# Holding an Enterococcus immunity protein: a tour of the interface

## The two chains and the site

Our target is a bacteriocin immunity protein from Enterococcus, one of a family that protects bacteria from bacteriocins. Its sequence, or the domain we work with, reads: MKRSEKARLMMDQISQAYGTETVKHIPEIQELLLSNAKILEKSEDCGLVATRICKGLALYALSHTHDFPEVLADLHTQLKVEAVKYDATAMTALLLPIWF

The binder is an 88-residue minibinder, and it starts as: SVREEILRELREIREKGADFSPEMRELLRELERLVESSGGESLEELLRRIAREASRAAREHGFSPREQPIIEFFFREQAERIAEARAQ

Backbone model:
Amino acid sequence: MKRSEKARLMMDQISQAYGTETVKHIPEIQELLLSNAKILEKSEDCGLVATRICKGLALYALSHTHDFPEVLADLHTQLKVEAVKYDATAMTALLLPIWF
Amino acid sequence: SVREEILRELREIREKGADFSPEMRELLRELERLVESSGGESLEELLRRIAREASRAAREHGFSPREQPIIEFFFREQAERIAEARAQ
Repeated sequence: MKRSEKARLMMDQISQAYGTETVKHIPEIQELLLSNAKILEKSEDCGLVATRICKGLALYALSHTHDFPEVLADLHTQLKVEAVKYDATAMTALLLPIWF
Repeated sequence: SVREEILRELREIREKGADFSPEMRELLRELERLVESSGGESLEELLRRIAREASRAAREHGFSPREQPIIEFFFREQAERIAEARAQ
């Protein structure tokens, strides 16, 4: 699959989650998805975007021990395939701290 | 060392985590103790232990079944990326 086709598919996945009633009521997830959609649009870097979103979803889960939204769990499952492929060497160039 | 870098990152998270739930704070403390007590383990063994302990602690601290794989992936992925960066 071409880089641009993977980016378009990932943009569709992000947009679908963003448009749900669930996400409309969670401002920090709205910001997470919107900011990374902008990065994806400019860069088509699916690995970076998937890593950033999966990290943000994990941080949300760690702050909320109750009923995690199914739509966000689905999004994490969809994106983690690309996050696993992300080059570890680029981690030294990523935003610090890695765990945030 | 990779072990020391993982400890540094965990401590920085705990120090910056004023908004973290009590469950998250307990998870981080358990992972810190796990890494501090590791001594003769290979890097692969340490990574497997981190993943197992994060999953176990998430269950014990009331994280939902939807959250548990996300949390395990987070800690395992970060430890693996640190280890890969050092190996290169």

Everything here, from structures to outcomes, is computed; take each statement about binding as a model's forecast, not a laboratory result.

The target's site is mostly helical. It offers greasy residues such as A58, L62, A83 and V84, charged ones such as E70, D74 and K80, and an aromatic pair, W99 and F100, at the end of the chain. The starting binder is modelled with helix 4 doing much of the work: F73 lies against H76, K80, A83 and V84, F74 reaches K55, A58, L62 and W99, and R66 pairs with E70. Helix 1 adds I13 on W99 and K16 on F100. In each round, replacements go into the best design so far, which I call the reference.

## From the V84 patch to W99

Round one is F73E, on binder helix 4. The phenylalanine covers the target's H76, K80, A83 and V84. For the F73E variant, binding to the target probably deteriorates, and the reference stays. The model finds no reliable placement for the new side chain. A likely reason is that a charged glutamate cannot replace the ring's greasy cover over A83 and V84.

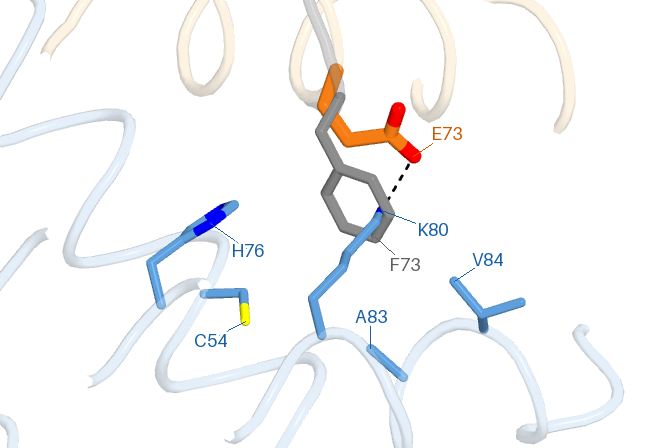
Close-up of F73E, old side chain gray and new one orange, with the target's C54, H76, K80, A83 and V84 in blue. Dashes in these pictures mark polar contacts in a single prediction; some don't hold up in repeat predictions, and the text doesn't count them.

Round two moves along the helix to E67Q. The binder's E67 rests against the target's A61, T65 and F68. Consider E67Q, which tends to leave binding about where it was, so the reference stays. Q67 keeps all three neighbours and adds side-chain hydrogen bonds to the backbone of A61 and H64. Glutamine is nearly the same size as glutamate, which probably explains the easy fit, though the added bonds bring no visible gain.

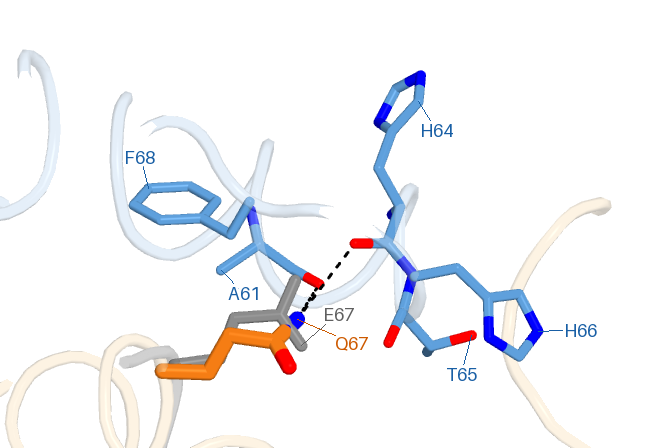
Close-up of E67Q with the target's A61, H64, T65, H66 and F68.

Round three is I13M, on helix 1, where the isoleucine sits on the target's W99. Computed for I13M: tighter binding to the target. It becomes the reference. M13 still covers W99, and the binder's I82 now touches that ring too. Methionine's longer, flexible side chain probably suits a broad aromatic surface.

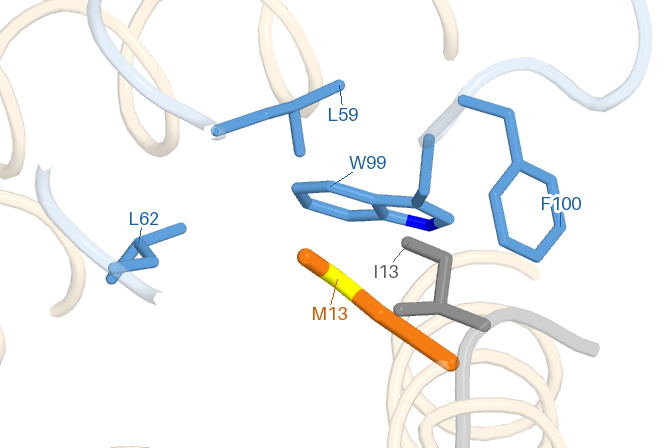
Close-up of I13M with the target's L59, L62, W99 and F100.

## Along helix 4, with a stop at helix 2

Round four returns to position 67 with E67R. In the current reference, E67 lies against the target's A61 and F68. According to the prediction, E67R makes the binder far worse at holding the target, so the reference stands. R67 gets no dependable position. Since glutamine is tolerated here, losing the negative charge is probably not the problem; arginine's greater length, its positive charge, or both may be.

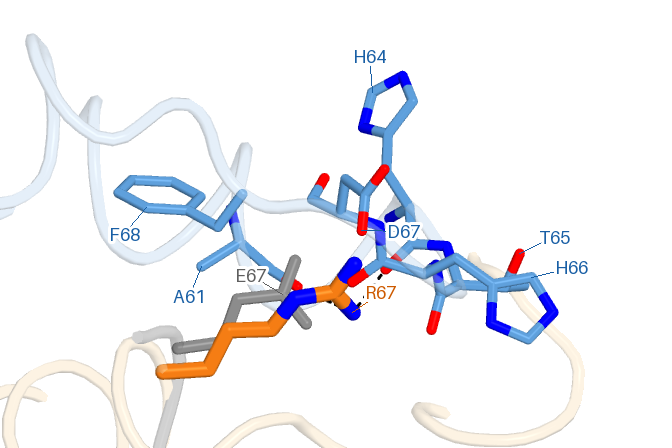
Close-up of E67R with the target's A61, H64, T65, H66, D67 and F68.

Round five is F73R, back at the ring facing the target's H76, K80, A83 and V84. Note: F73R is expected to weaken the complex with the target, and by a large margin. The reference holds, and the model cannot settle the arginine. A positive side chain next to the target's own positive K80 is a likely source of trouble, on top of the lost aromatic cover.

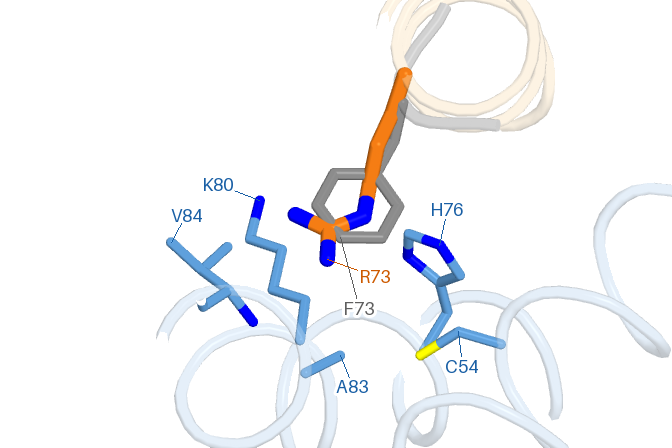
Close-up of F73R with the target's C54, H76, K80, A83 and V84.

Round six makes two replacements, E23M and R81G. On helix 2, E23 touches the target's T65; on helix 4, R81 lies along the target's A88. Here is the binder carrying E23M and R81G, which is predicted to underperform the reference in binding the target. The reference is kept. Neither new residue has a trustworthy pose. Glycine has no side chain to reach A88, which may contribute, but the pair cannot be separated.

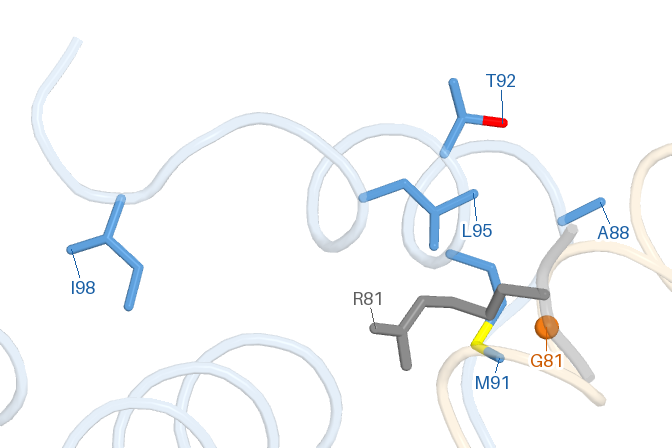
Close-up of R81G with the target's A88, M91, T92, L95 and I98.

Round seven is E80K, also on helix 4. The binder's E80 has no lasting contact with the target. For the E80K variant, binding to the target probably improves, and this version becomes the reference. The binder's K80 comes only lightly against the target's V84. So slight a touch does not really explain the gain.

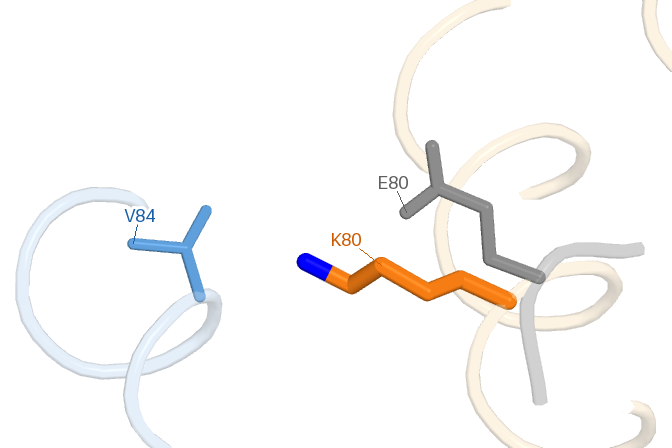
Close-up of E80K with the target's V84.

Round eight tries E67Q again, now in the improved background. Here E67 rests on the target's A61, T65 and F68, and its side chain hydrogen-bonds to the backbone of H66. Consider E67Q, which tends to leave binding much the same; the reference does not change. Q67 bonds instead to the backbone of A61 and H64 and stays against A61 and F68. Elsewhere, the binder's E84 gains A88 while F75 loses F100. One set of polar contacts seems to be traded for another of similar worth.

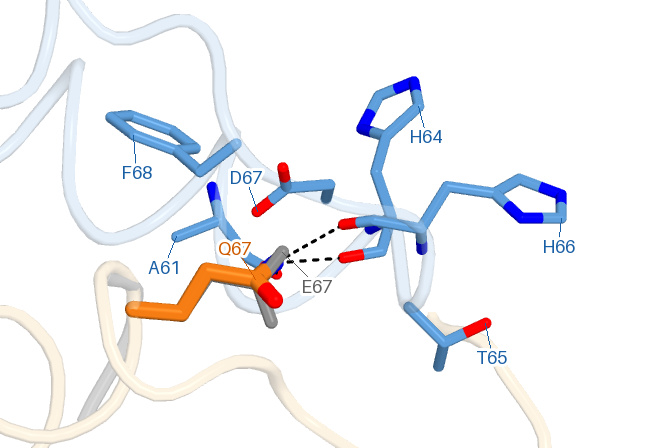
Close-up of E67Q with the target's A61, H64, T65, H66, D67 and F68.

## The aromatic centre and its surroundings

Round nine goes to helix 3 with L47I. The leucine touches the target's W99. Computed for L47I: tighter binding to the target. It is carried forward as the reference. Yet I47 makes no steady contact with the target, and the binder's F75 lets go of F100. The listed contacts leave this gain unexplained.

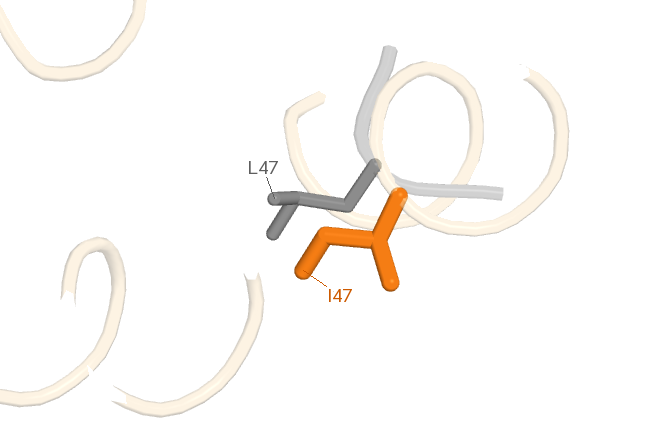
Close-up of L47I, the old binder laid onto the new pose, with no target residue close enough to be drawn.

Round ten combines E41A, F73R and F75Y. E41, in a loop, has no steady target contact; F73 covers the target's C54, H76, K80, A83 and V84; F75 only grazes L62. According to the prediction, the trio makes the binder far worse at holding the target, and the reference remains. None of the three gets a believable pose. F73R is a reasonable suspect, having done badly alone, but this round cannot assign the blame.

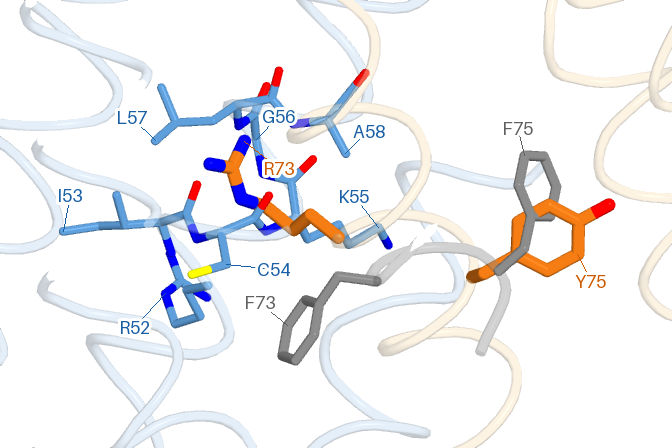
Close-up of F73R and F75Y, the variant laid onto the earlier design's pose, with the target's R52, I53, C54, K55, G56, L57 and A58.

Round eleven is F74Q, next door on helix 4. The phenylalanine touches the target's K55, A58, L62 and W99. Note: F74Q is expected to weaken the complex with the target severely. The reference stays. The whole pose shifts, and Q74 keeps only A58. A polar side chain without a ring probably cannot stand in for phenylalanine between L62 and W99.

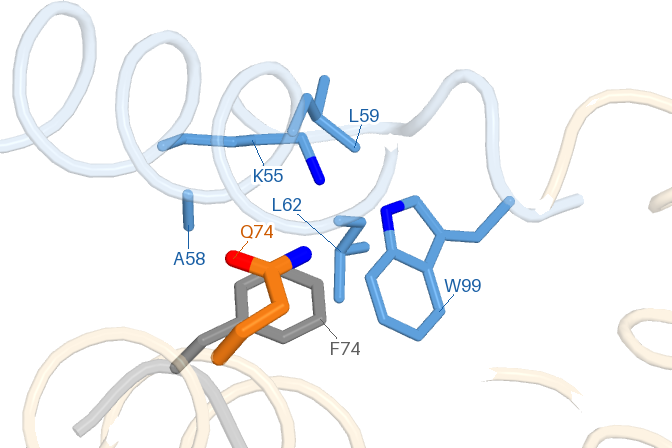
Close-up of F74Q with the target's K55, A58, L59, L62 and W99.

Round twelve brings F63I, S64I and F73E together. In the loop before helix 4, F63 covers the target's L62 and T65, and S64 lightly meets F68; F73 lies on C54, H76, K80, A83 and V84. Here is the binder carrying all three, which is predicted to fall far below the reference in binding the target. Nothing is carried forward, and no new residue is placed with confidence. Two aromatic rings disappear at once, a likely part of the cost, but the shares stay unknown.

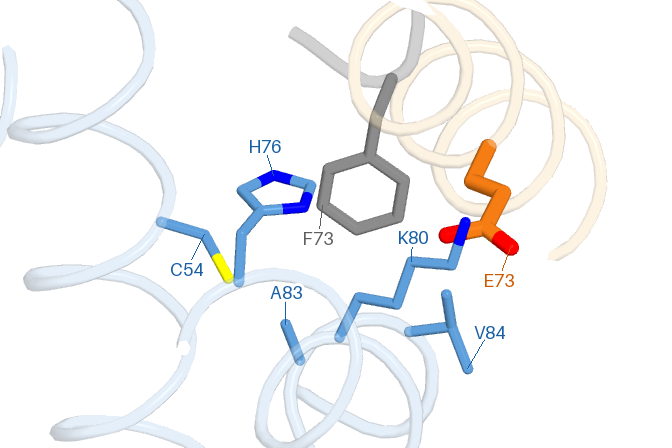
Close-up of F73E, the variant laid onto the earlier design's pose, with the target's C54, H76, K80, A83 and V84.

Round thirteen pairs K16S with I70A. On helix 1, K16 lies along the target's F100; on helix 4, I70 fits against A58, F68 and H76. For the double variant, binding to the target probably deteriorates, and greatly. The reference stays, and both new poses are unreliable. Both side chains become smaller, so lost contact area is a fair guess, without saying which loss matters more.

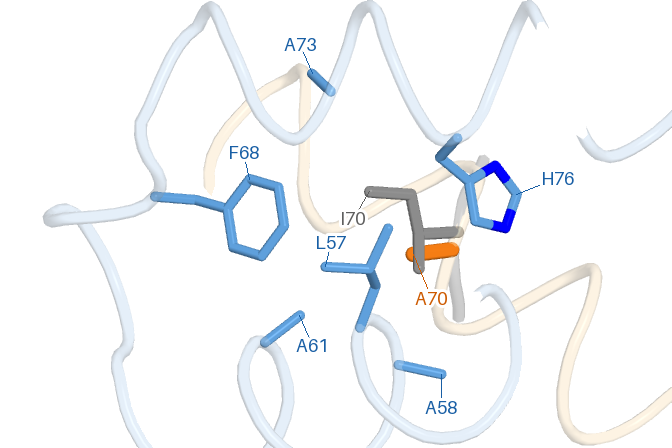
Close-up of I70A, the variant laid onto the earlier design's pose, with the target's L57, A58, A61, F68, A73 and H76.

## Helix 2 meets helix 4

Round fourteen joins M24V with E67Q. M24, on helix 2, sits on the target's L62; E67 rests on A61 and F68. Consider the pair, which tends to improve binding by a large margin in the model. It becomes the reference. V24 still covers L62, Q67 again bonds to the backbone of A61 and H64, and the binder's R81 gains a side-chain hydrogen bond to the backbone of A83. E67Q alone changed little in two earlier backgrounds, so the gain may come from V24 or from the combination; M24V is never tested alone.

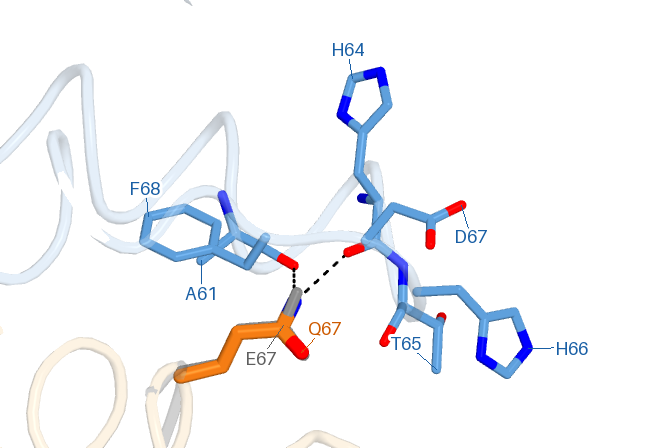
Close-up of E67Q with the target's A61, H64, T65, H66, D67 and F68.

Round fifteen is F73D, with the ring once more on the target's H76, K80, A83 and V84. Computed for F73D: nearly unaltered binding to the target. The reference, with its phenylalanine, stays. D73 keeps H76 and K80 and forms a salt bridge with K80, but gives up A83 and V84. Around it, R66 pairs with D74 but loses its bond to the backbone of F68. The salt bridge plausibly makes up for the lost greasy contact.

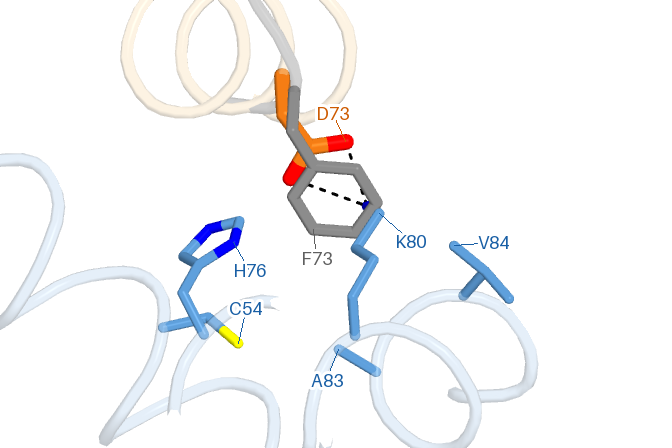
Close-up of F73D with the target's C54, H76, K80, A83 and V84.

Round sixteen makes three replacements: M13Q, I70L and I71W. M13 covers the target's W99 and F100, I70 touches A58, F68 and H76, and I71 sits on L62. According to the prediction, together they make the binder far worse at holding the target. The reference is unchanged, and none of the new side chains has a secure position. Polar glutamine on two aromatic rings and bulky tryptophan at L62 are both plausible faults, but they arrive together.

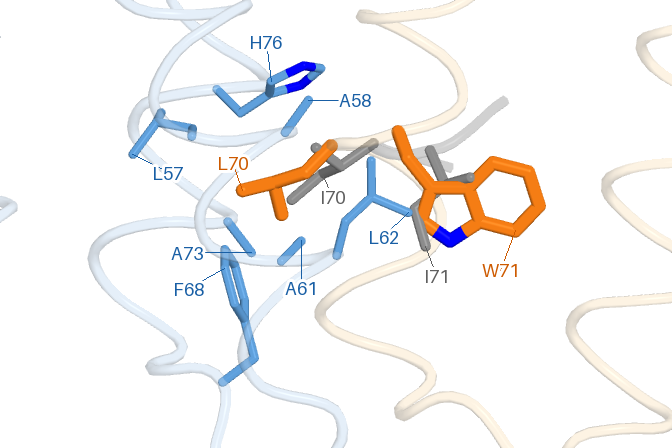
Close-up of I70L and I71W, the variant laid onto the earlier design's pose, with the target's L57, A58, A61, L62, F68, A73 and H76.

Round seventeen combines S55A, P69T and A79I. None of the three original residues has a steady target contact. Note: the trio is expected to strengthen the complex with the target, and it becomes the reference. A55 still touches nothing there, T69 grazes the target's K80, and I79 grazes W99. The binder's R66 now bonds to the backbone of A73 and to T77, and pairs with D74. That richer polar network may help, though no single replacement can claim it.

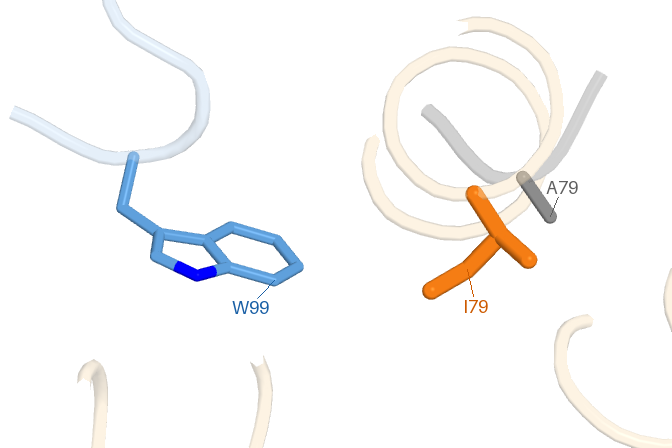
Close-up of A79I with the target's W99.

## What this target wants

The best design overall is the one from round seventeen, predicted to bind far better than the start: SVREEILRELREMREKGADFSPEVRELLRELERLVESSGGESLEELIRRIAREAARAAREHGFSPRQQTIIEFFFREQIKRIAEARAQ

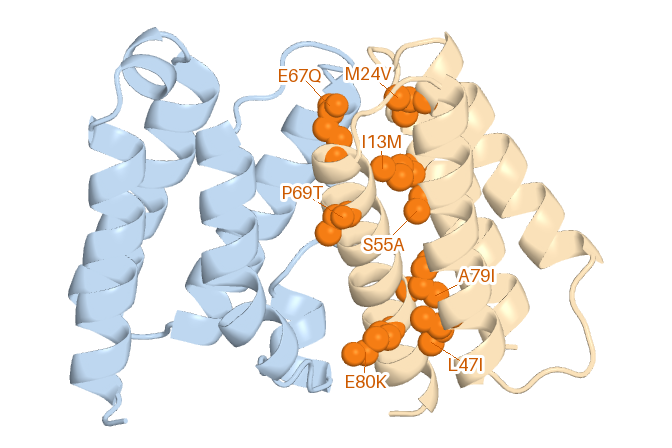
The whole final complex, target pale blue and binder pale orange, with the side chains that differ from the start as orange spheres.

The predictions favor a binder whose helix 4 carries a greasy, largely aromatic face. At position 74, keep phenylalanine against A58, L62 and W99; glutamine costs a great deal. At 73, phenylalanine is the safe choice beside H76, K80, A83 and V84. Aspartate comes out even in one background, glutamate does worse in another, and arginine is best avoided. At 70 and 71, isoleucine remains the sensible default, though its alternatives fail only in company.

At 67, glutamate and glutamine are both accepted near A61 and F68, and arginine is not. At 66, arginine suits the acidic E70 and D74. On helix 1, methionine at 13 is favored over isoleucine for covering W99, and K16 on F100 is worth keeping, with less certainty. Valine at 24 is a good match for L62, judged only alongside Q67.

Above all, avoid placing positive charge near the target's K80 or trading rings for polar side chains around W99. And stay modest: the gains from E80K and L47I show that a predicted improvement need not come with a contact that explains it.